Side-chain edits in a nanobody directed at a NIPSNAP protein

The target was the NIPSNAP protein of Epibacterium ulvae, possibly a single domain of it: MILEIRTYRLQPSLRDEFLNFFTEVNAPALRAGGMRVSEPMTDLDEPDIVHWIRGFSSLADRDRIKDAFYDTDIWHNEIEPIVMPMIVEMTVKLVEGEMPQLFLASS

The starting binder was a 117-residue nanobody (VHH): QVQLQESGGGLVQAGGSLRLSCAASGSISSIRYIGWYRQAPGKQRELVAVIARRGTKLADSVKGRFTISRDNAKNTVYLQMDSLRPEDTAVYYCNAAIYGENLVHYWGQGTQVTVSS

Modelled complex:
């Protein structure tokens, strides 16, 4: 499968707010949109850095599923204006591999 | 590239009003949101308000007192600040974000707002 290893540097002091919004709102919406989404991980060295993983069956599915999700009303109205201003810097590594079952949310 | 120019800051008495403007120029069709941040001396920068394509958000500390809006014909975002308090004293920064695979922030140079008691 195709994995995105995502690393966010957040605005100062927003890590707990980001983790709560990600877990309660953002990640559930991404999963409902057909994405495999890990639980978020906190960086051991940098208090404002978080990591998470998103998985797709193929590069074509990645493009199709992402385009569909980011065109939704839930993204535009409820998620984008809240989560994106928290993020100062975003790094994405695109890799091929399998997502460990322990990173998947229960469902 | 995006350039942002803030204006409308100044000195105002508590209970007064100011309107901040953020004029955007350059590659503005790619902007996903424009936000206002503020930073008081010795404090961390904090988000005040965001206006995205179809949604807005205000910080809890300014809800009911501040309003964010835009004029697309002028490529300008406004922060209307009413019922100002001394605690609102800060440098206010406009921010624009562009993103797809990468996130890029553009910042204005800031405008000072000082609220006297």
């Amino acid at each position: 499968m195709i994995l995105e290893i995502r690393t966010y540097r957040l605005q100062p002091s927003l890590r707990d707010e980001f983790l709560n919004f990600f877990t309660e709102v953002n990640a559930p919406a991404l999963r409902a949109g057909g994405m495999r989404v890990s639980e978020p991980m906190t960086d051991l060295d940098e208090p404002d850095i978080v990591h998470w993983i998103r998985g797709f069956s193929s590069l074509a599915d990645r493009d199709r599923i992402k385009d569909a999700f980011y065109d939704t009303d839930i993204w535009h109205n409820e998620i984008e204006p809240i989560v994106m201003p928290m993020i100062v810097e975003m790094t994405v590594k695109l890799v091929e591999g399998e997502m460990p079952q322990l990173f998947l949310a229960s469902s | 590239q995006v350039q942002l120019q803030e204006s409308g800051g100044g000195l105002v008495q508590a209970g007064g009003s100011l309107r901040l403007s953020c004029a955007a120029s350059g590659s503005i069709s790619s902007i996903r949101y424009i936000g206002w941040y503020r930073q008081a001396p010795g404090k961390q920068r904090e988000l005040v308000a965001v206006i995205a394509r179809r949604g807005t958000k205000l910080a809890d500390s300014v809800k009911g007192r501040f309003t964010i809006s835009r004029d697309n014909a002028k490529n300008t975002v406004y922060l209307q600040m009413d019922s100002l308090r001394p605690e609102d004293t800060a440098v206010y920064y406009c921010n624009a974000a562009i993103y797809g695979e990468n996130l890029v922030h553009y910042w204005g140079q800031g405008t000072q707002v000082t609220v006297s008691s």

The site included a helical face of the target, where Asp73, His76 and Glu80 lay near the nonpolar Pro81, Met84 and Pro85. It continued through Ile87 into a strand from Val88 to Val92, with the basic helix residues Arg62 and Lys66 nearby. The nanobody met the helical face mainly through CDR1 and CDR2, while CDR3 reached from that face to the strand. Both chains are numbered sequentially, without an antibody numbering scheme.

Nothing was tested at the bench, and all structures and effects on binding are a model's predictions. Each variant was built on and compared with the baseline, the best design up to that point. Edited residues always belong to the binder.

(1) With Arg53His in CDR2 and Tyr99Ser in CDR3, predicted binding was far weaker. The variant could not be placed reliably on the target. Arg53 had made no lasting contact, whereas Tyr99 had hydrogen-bonded to the target's Glu80 and packed against it and Met84. Serine's short reach was therefore the likelier cause, although the edits were not separated.

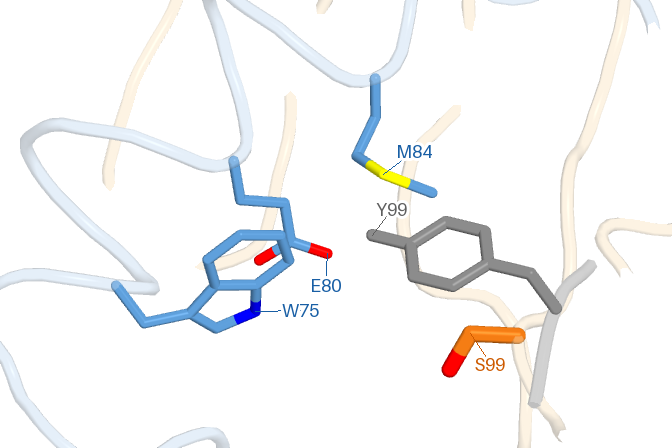
Tyr99Ser near the target's Trp75, Glu80 and Met84, with the old side chain in gray, the new one in orange and target residues in blue. Here and below, any dashes link polar atoms that lie close in one sampled model; only those that persist from model to model count as bonds in the text.

(2) The variant carrying Tyr33Val, Gly55Leu and Glu101Thr was predicted to bind much worse, and its position on the target was uncertain. The edits removed a CDR1 ring from the target's Met84 and Pro85, added bulk in CDR2 beside its helix, and took away the CDR3 acid paired with its Arg62. Any of these could have contributed.

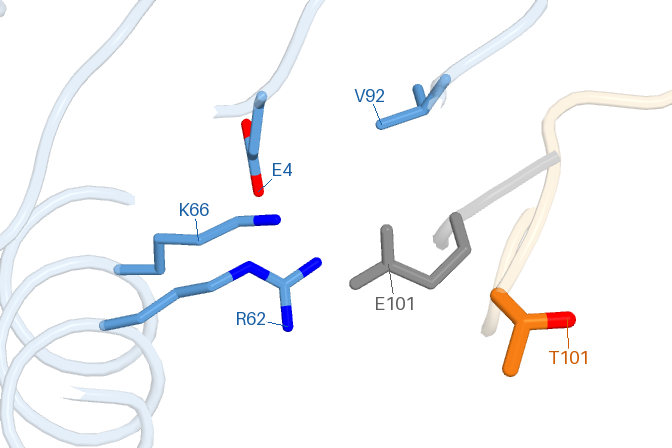
Glu101Thr near the target's Glu4, Arg62, Lys66 and Val92, with the variant laid onto the earlier design's pose.

(3) Ala52Phe and Lys57Tyr, both in CDR2, greatly improved the modelled interface. Alanine had reached only the target's Pro81, but phenylalanine also covered Glu80, Met84 and Pro85. Tyr57 lay against Pro85, where lysine had met Ile82. Aromatic rings stack well on proline, which plausibly explained the gain. The binder's Tyr33 and Tyr37 lost their hold on this patch, while Asn102 and Leu103 gained hydrogen bonds to the target strand's backbone. This variant became the baseline.

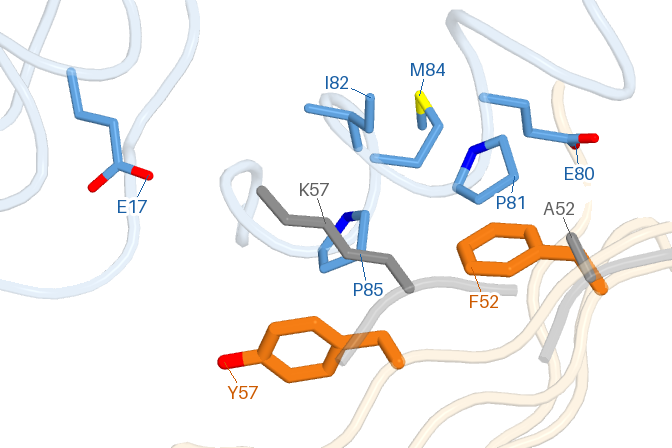
Ala52Phe and Lys57Tyr beside the target's Glu80, Pro81, Ile82, Met84 and Pro85.

(4) Combining Tyr33Phe with Arg54Asn gave what was expected to be a far weaker binder. Phe33 packed more closely on the target's Met84 than tyrosine had. In CDR2, Asn54 stayed against the target's His76 and hydrogen-bonded to Asn77, but arginine's salt bridge with Asp73 was gone. The new contacts apparently did not make up for that charge pair.

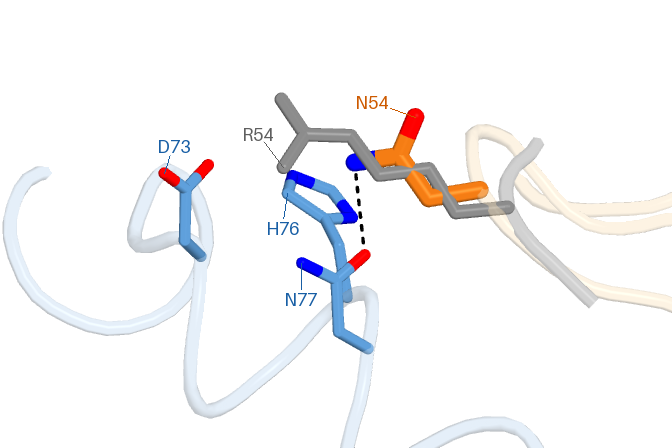
Arg54Asn beside the target's Asp73, His76 and Asn77.

(5) The modelled interface deteriorated sharply under the CDR3 edits Tyr99Arg, Glu101Gln and Leu103Phe. No dependable pose emerged. The replaced residues had engaged the target's Glu80 and Met84, its Arg62 and its Met90, respectively. Glutamine kept glutamate's shape without its charge, but with so much of the loop altered, no single cause could be assigned.

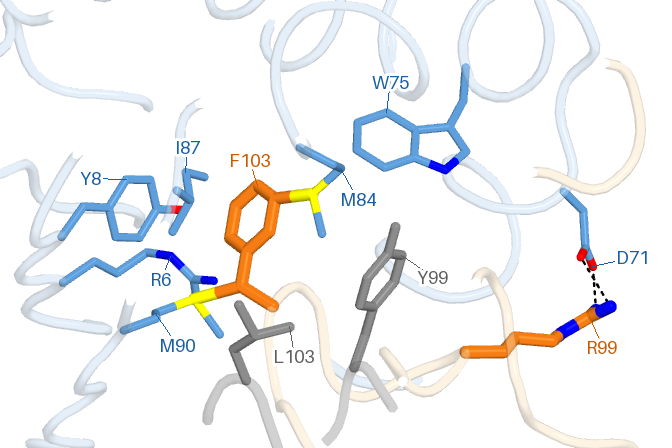
Leu103Phe and Tyr99Arg among target residues including Asp71, Trp75, Met84, Ile87 and Met90.

(6) Tyr33Phe, Tyr99Arg and Glu101Met together made predicted binding much weaker. Again the binder had no well-defined position. Tyr33 had only brushed the target's Met84, so the losses of the Tyr99 ring and of the acid facing the target's Arg62 seemed more important. Arginine's potential to pair with the target's Glu80 did not rescue the variant.

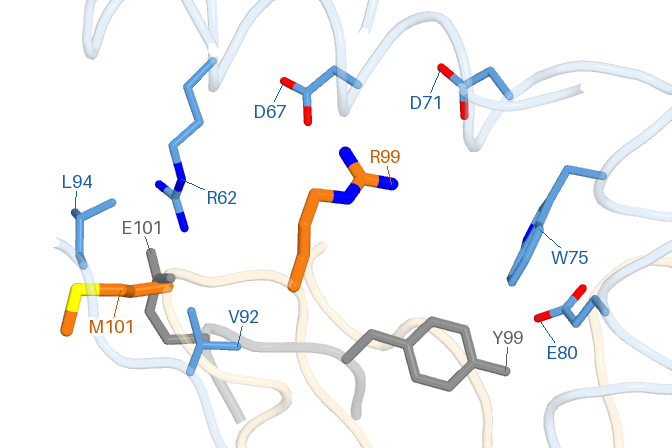
Glu101Met and Tyr99Arg among target residues including Arg62, Asp71, Trp75, Glu80 and Val92.

(7) With Phe52Tyr and Asn102Tyr, the nanobody was predicted to bind far worse. Its pose was unresolved. The added hydroxyl at 52 may have been poorly accommodated against the target's prolines and Met84. Alternatively, a bulky ring at 102 may have crowded the target strand, where asparagine had bonded to the Val92 backbone.

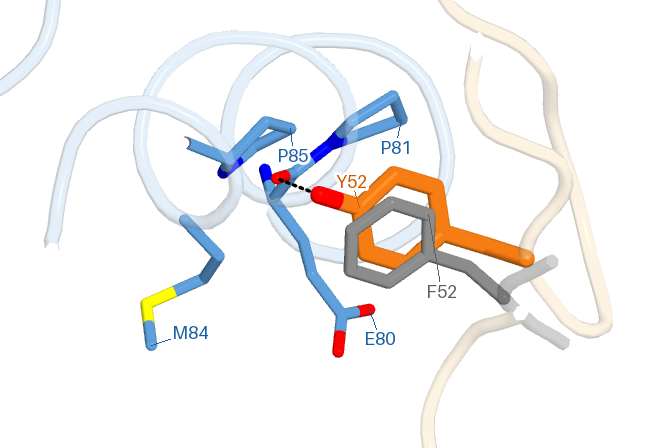
Phe52Tyr beside the target's Glu80, Pro81, Met84 and Pro85.

(8) Arg53Lys and Asn102Ser yielded a variant expected to be a stronger binder. Lys53, like arginine, only grazed the target's His76. Ser102 gave up the hydrogen bond to the target's Val92 backbone, but the binder's Glu101 formed a backbone-to-backbone bond there instead. A smaller neighbor may have let CDR3 settle along the strand. Both edits entered the baseline.

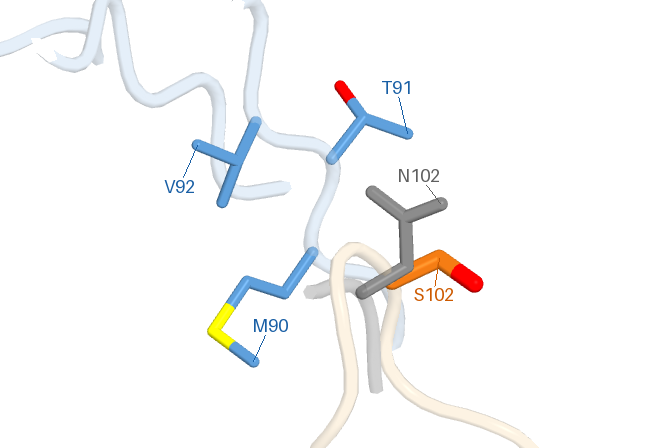
Asn102Ser beside the target's Met90, Thr91 and Val92.

(9) Predicted binding was weaker with Arg54Asn and Ser102Ile. Asn54 again exchanged the salt bridge with the target's Asp73 for a hydrogen bond to Asn77, and this time also left His76. Ile102 made little contact, and CDR3 lost its backbone pairing with the target's Met90 and Val92. A new salt bridge to the target's Lys66 and packing on Val88 evidently did not compensate.

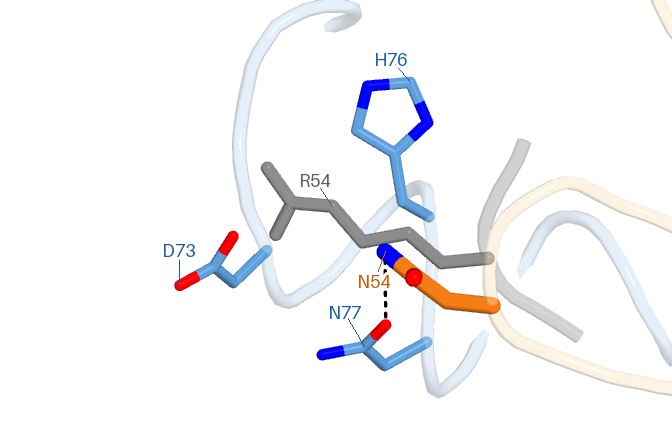
Arg54Asn with the target's Asp73, His76 and Asn77.

(10) The modelled interface improved with Arg32Lys, Tyr33Ser and Glu101Asp. The CDR1 positions had by now become peripheral, with Lys32 only skimming the target's Glu80 and Ser33 making no persistent contact. Asp101 retained the salt bridge with the target's Arg62 and added one with Lys66, although it remained near the like-charged Glu4. This pairing may have outweighed the loss of backbone bonds to the target's Met90 and Val92. All three edits were carried forward.

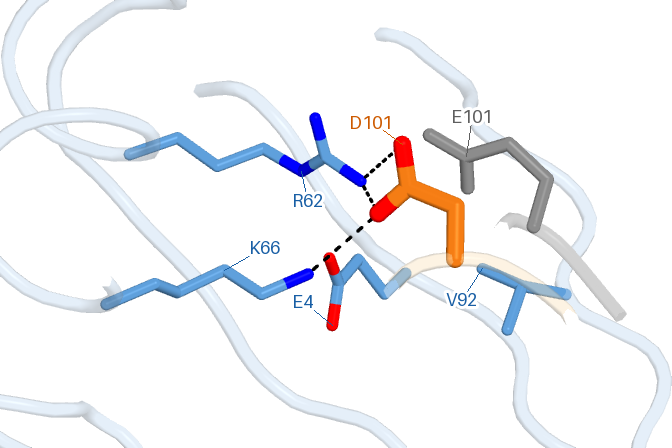
Glu101Asp beside the target's Glu4, Arg62, Lys66 and Val92.

(11) Arg54Leu with Tyr99Ile was predicted to bind much worse. Leu54 still rested on the target's His76 but could not pair with Asp73. Ile99 lost the hydrogen bond to the target's Glu80 and scarcely reached Met84, while the binder's Asp101 parted from the target's Lys66. Backbone pairing with the strand returned, suggesting that it could not substitute for these side-chain contacts.

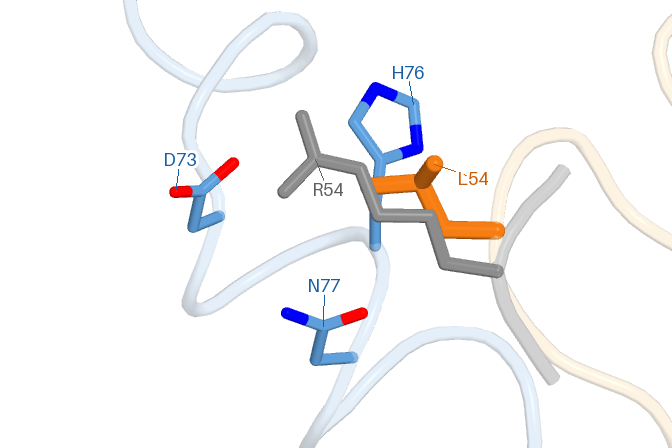
Arg54Leu beside the target's Asp73, His76 and Asn77.

(12) Tyr99Gly and Leu103Phe caused the modelled interface to deteriorate greatly. Phe103 spread beyond leucine's footprint onto the target's Met84 and Val88, and the binder's Asp101 gained the target's Arg6 as a partner. Glycine, however, left the target's Glu80 and Met84 without the tyrosine, and the binder's His105 lost its bond to the target's Val88 backbone. Broader packing at one position was not enough.

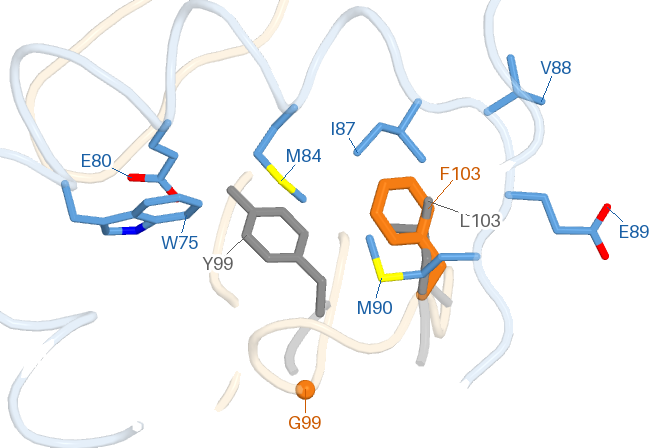
Leu103Phe and Tyr99Gly near the target's Glu80, Met84 and Ile87 to Met90.

(13) A far weaker binder was expected from Tyr57Ile and Gly100Leu. Ile57 kept the target's Pro85 and added Pro81, and Leu100 made a backbone hydrogen bond with the target's Lys66. These contacts did not explain the result. The flat ring at 57 or glycine's backbone freedom in CDR3 may have mattered.

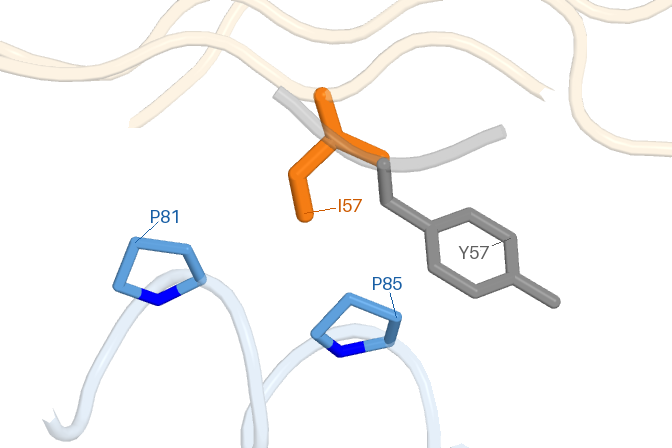
Tyr57Ile beside the target's Pro81 and Pro85.

(14) Predicted binding became much weaker with Phe52His and Thr56Ala in CDR2. Histidine still met the target's Glu80, Pro81 and Pro85, but no longer Met84. Since Thr56 had made only glancing contact with the target's Pro81, the smaller, more polar ring at 52 was the more plausible cause.

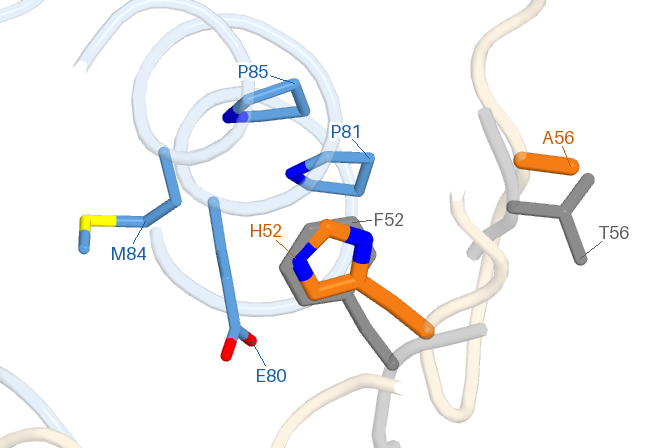
Phe52His and Thr56Ala near the target's Glu80, Pro81, Met84 and Pro85.

(15) The variant with Tyr99Phe and Leu103Pro was predicted to bind far worse. It could not be positioned with confidence. Phenylalanine lacked the hydroxyl that had bonded to the target's Glu80, while proline restricted the backbone where leucine had lain along the target's Ile87, Glu89 and Met90. The hydroxyl's own contribution therefore remained unknown.

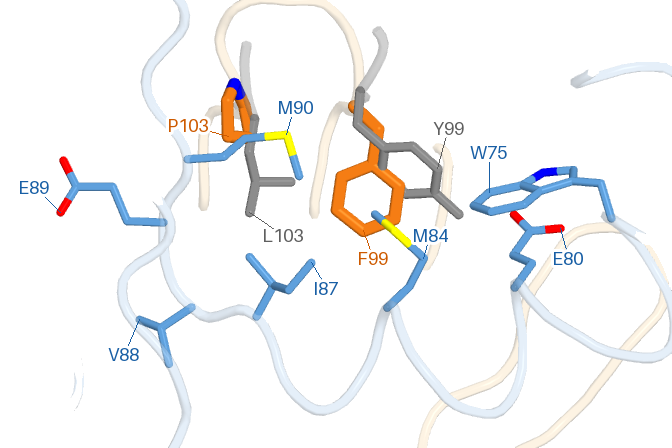
Leu103Pro and Tyr99Phe near the target's Glu80, Met84 and Ile87 to Met90.

(16) With Phe52Met, Asp101Leu and Leu103Ile, the modelled interface deteriorated. Ile103 preserved leucine's contacts, but Met52 did not pack on the target's Met84, and Leu101 abandoned the salt bridges with its Arg62 and Lys66. Those losses probably outweighed new contacts from the binder's Leu47 and Arg54 to the target's Gln11 and Asn77, respectively.

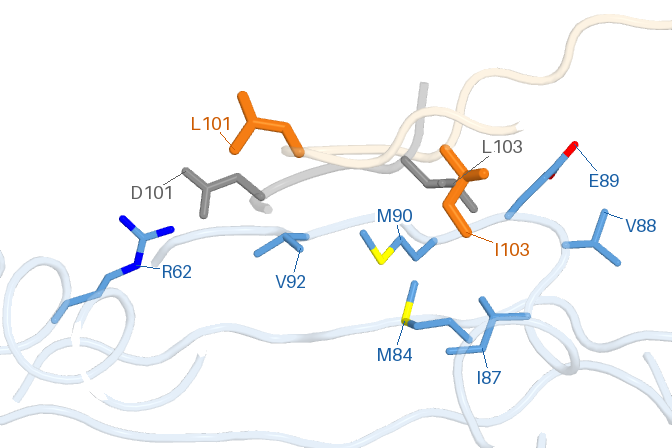
Leu103Ile and Asp101Leu near the target's Arg62, Ile87, Glu89, Met90 and Val92.

(17) Ser102Pro and Leu103Asn left predicted binding far weaker. Position 102 remained marginal, but Asn103 held only the target's Met90, releasing Ile87 and Glu89. The binder's His105 also lost the target's Val88 backbone, although Asp101 gained a salt bridge with the target's Arg6. A polar residue next to a rigid proline seemed ill suited to this strand surface.

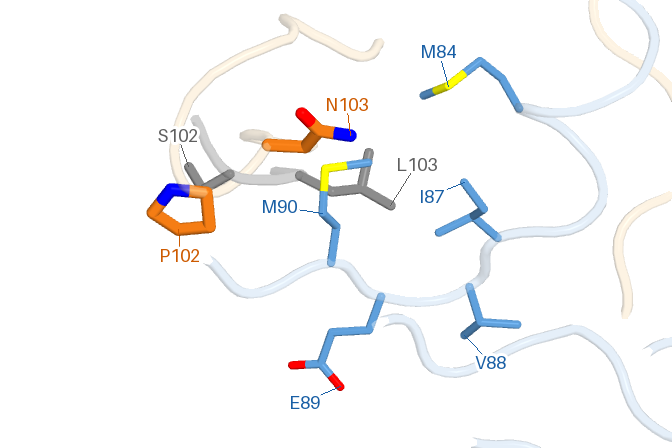
Leu103Asn and Ser102Pro beside the target's Met84 and Ile87 to Met90.

(18) Tyr99Gly paired with Gly100Asp was expected to give a much weaker binder. Gly99 again offered nothing to the target's Glu80 or Met84. Asp100 formed no salt bridge despite lying near the target's Arg6, so the added charge apparently did little to offset the missing ring.

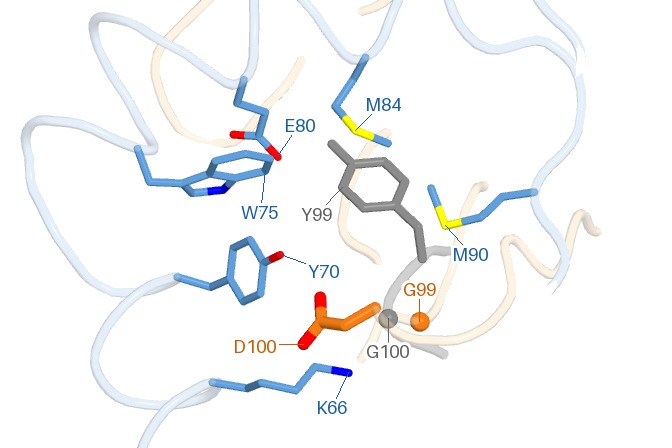
Gly100Asp and Tyr99Gly among target residues including Lys66, Glu80, Met84 and Met90.

(19) With Phe52Leu, Lys53Ile and Asp101Met, the nanobody was predicted to bind much worse. No trustworthy pose was obtained. The edits removed the ring covering the target's proline patch, the lysine that by then packed on its His76, and the acid paired with its Arg62 and Lys66. Their separate effects could not be distinguished.

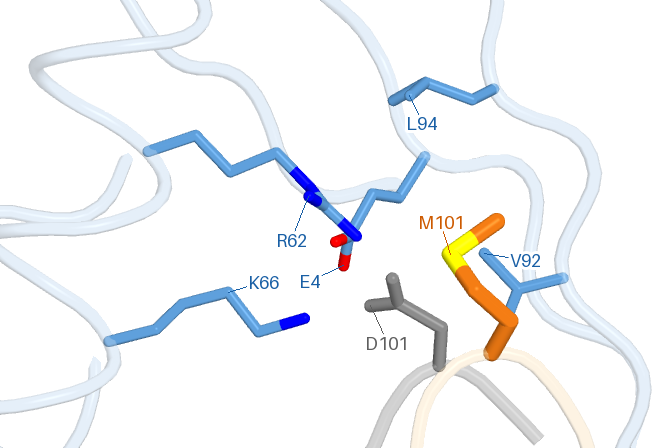
Asp101Met near the target's Glu4, Arg62, Lys66, Val92 and Leu94.

The best design overall was variant 10, which was predicted to bind far better than the starting nanobody and had a confidently modelled interface. It carried Arg32Lys, Tyr33Ser, Ala52Phe, Arg53Lys, Lys57Tyr, Glu101Asp and Asn102Ser.

Its sequence was: QVQLQESGGGLVQAGGSLRLSCAASGSISSIKSIGWYRQAPGKQRELVAVIFKRGTYLADSVKGRFTISRDNAKNTVYLQMDSLRPEDTAVYYCNAAIYGDSLVHYWGQGTQVTVSS

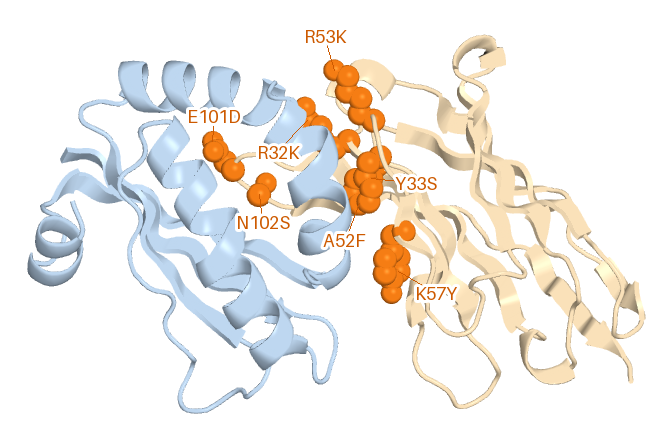
The whole final complex, with the target in pale blue, the binder in pale orange and side chains that differ from the start as orange spheres.

Because every variant combined edits, the preferences at individual positions remained inferences. In CDR2, the predictions favored aromatic cover for the target's Pro81, Met84 and Pro85, with Phe52 across the patch and Tyr57 joining the framework's Leu47 on Pro85. They also favored a long, basic side chain at 54 to pair with the target's Asp73.

In CDR3, they favored Tyr99, which both bonded to the target's Glu80 and packed on Met84, and an acid at 101, preferably aspartate, facing the target's Arg62 and Lys66. A medium-sized aliphatic residue at 103 suited the strand, where the binder's His105 bonded to the target's Val88 backbone. Glycine at 100 and a small polar residue at 102 accompanied the best result, whereas CDR1 ultimately contributed little contact.

The changes to avoid, according to these predictions, were replacing Phe52 or Tyr99, even with a similar ring, removing the charge at 54 or 101, and introducing bulk or proline at 102 or 103. Extra contacts elsewhere did not make up for such changes in any variant tried.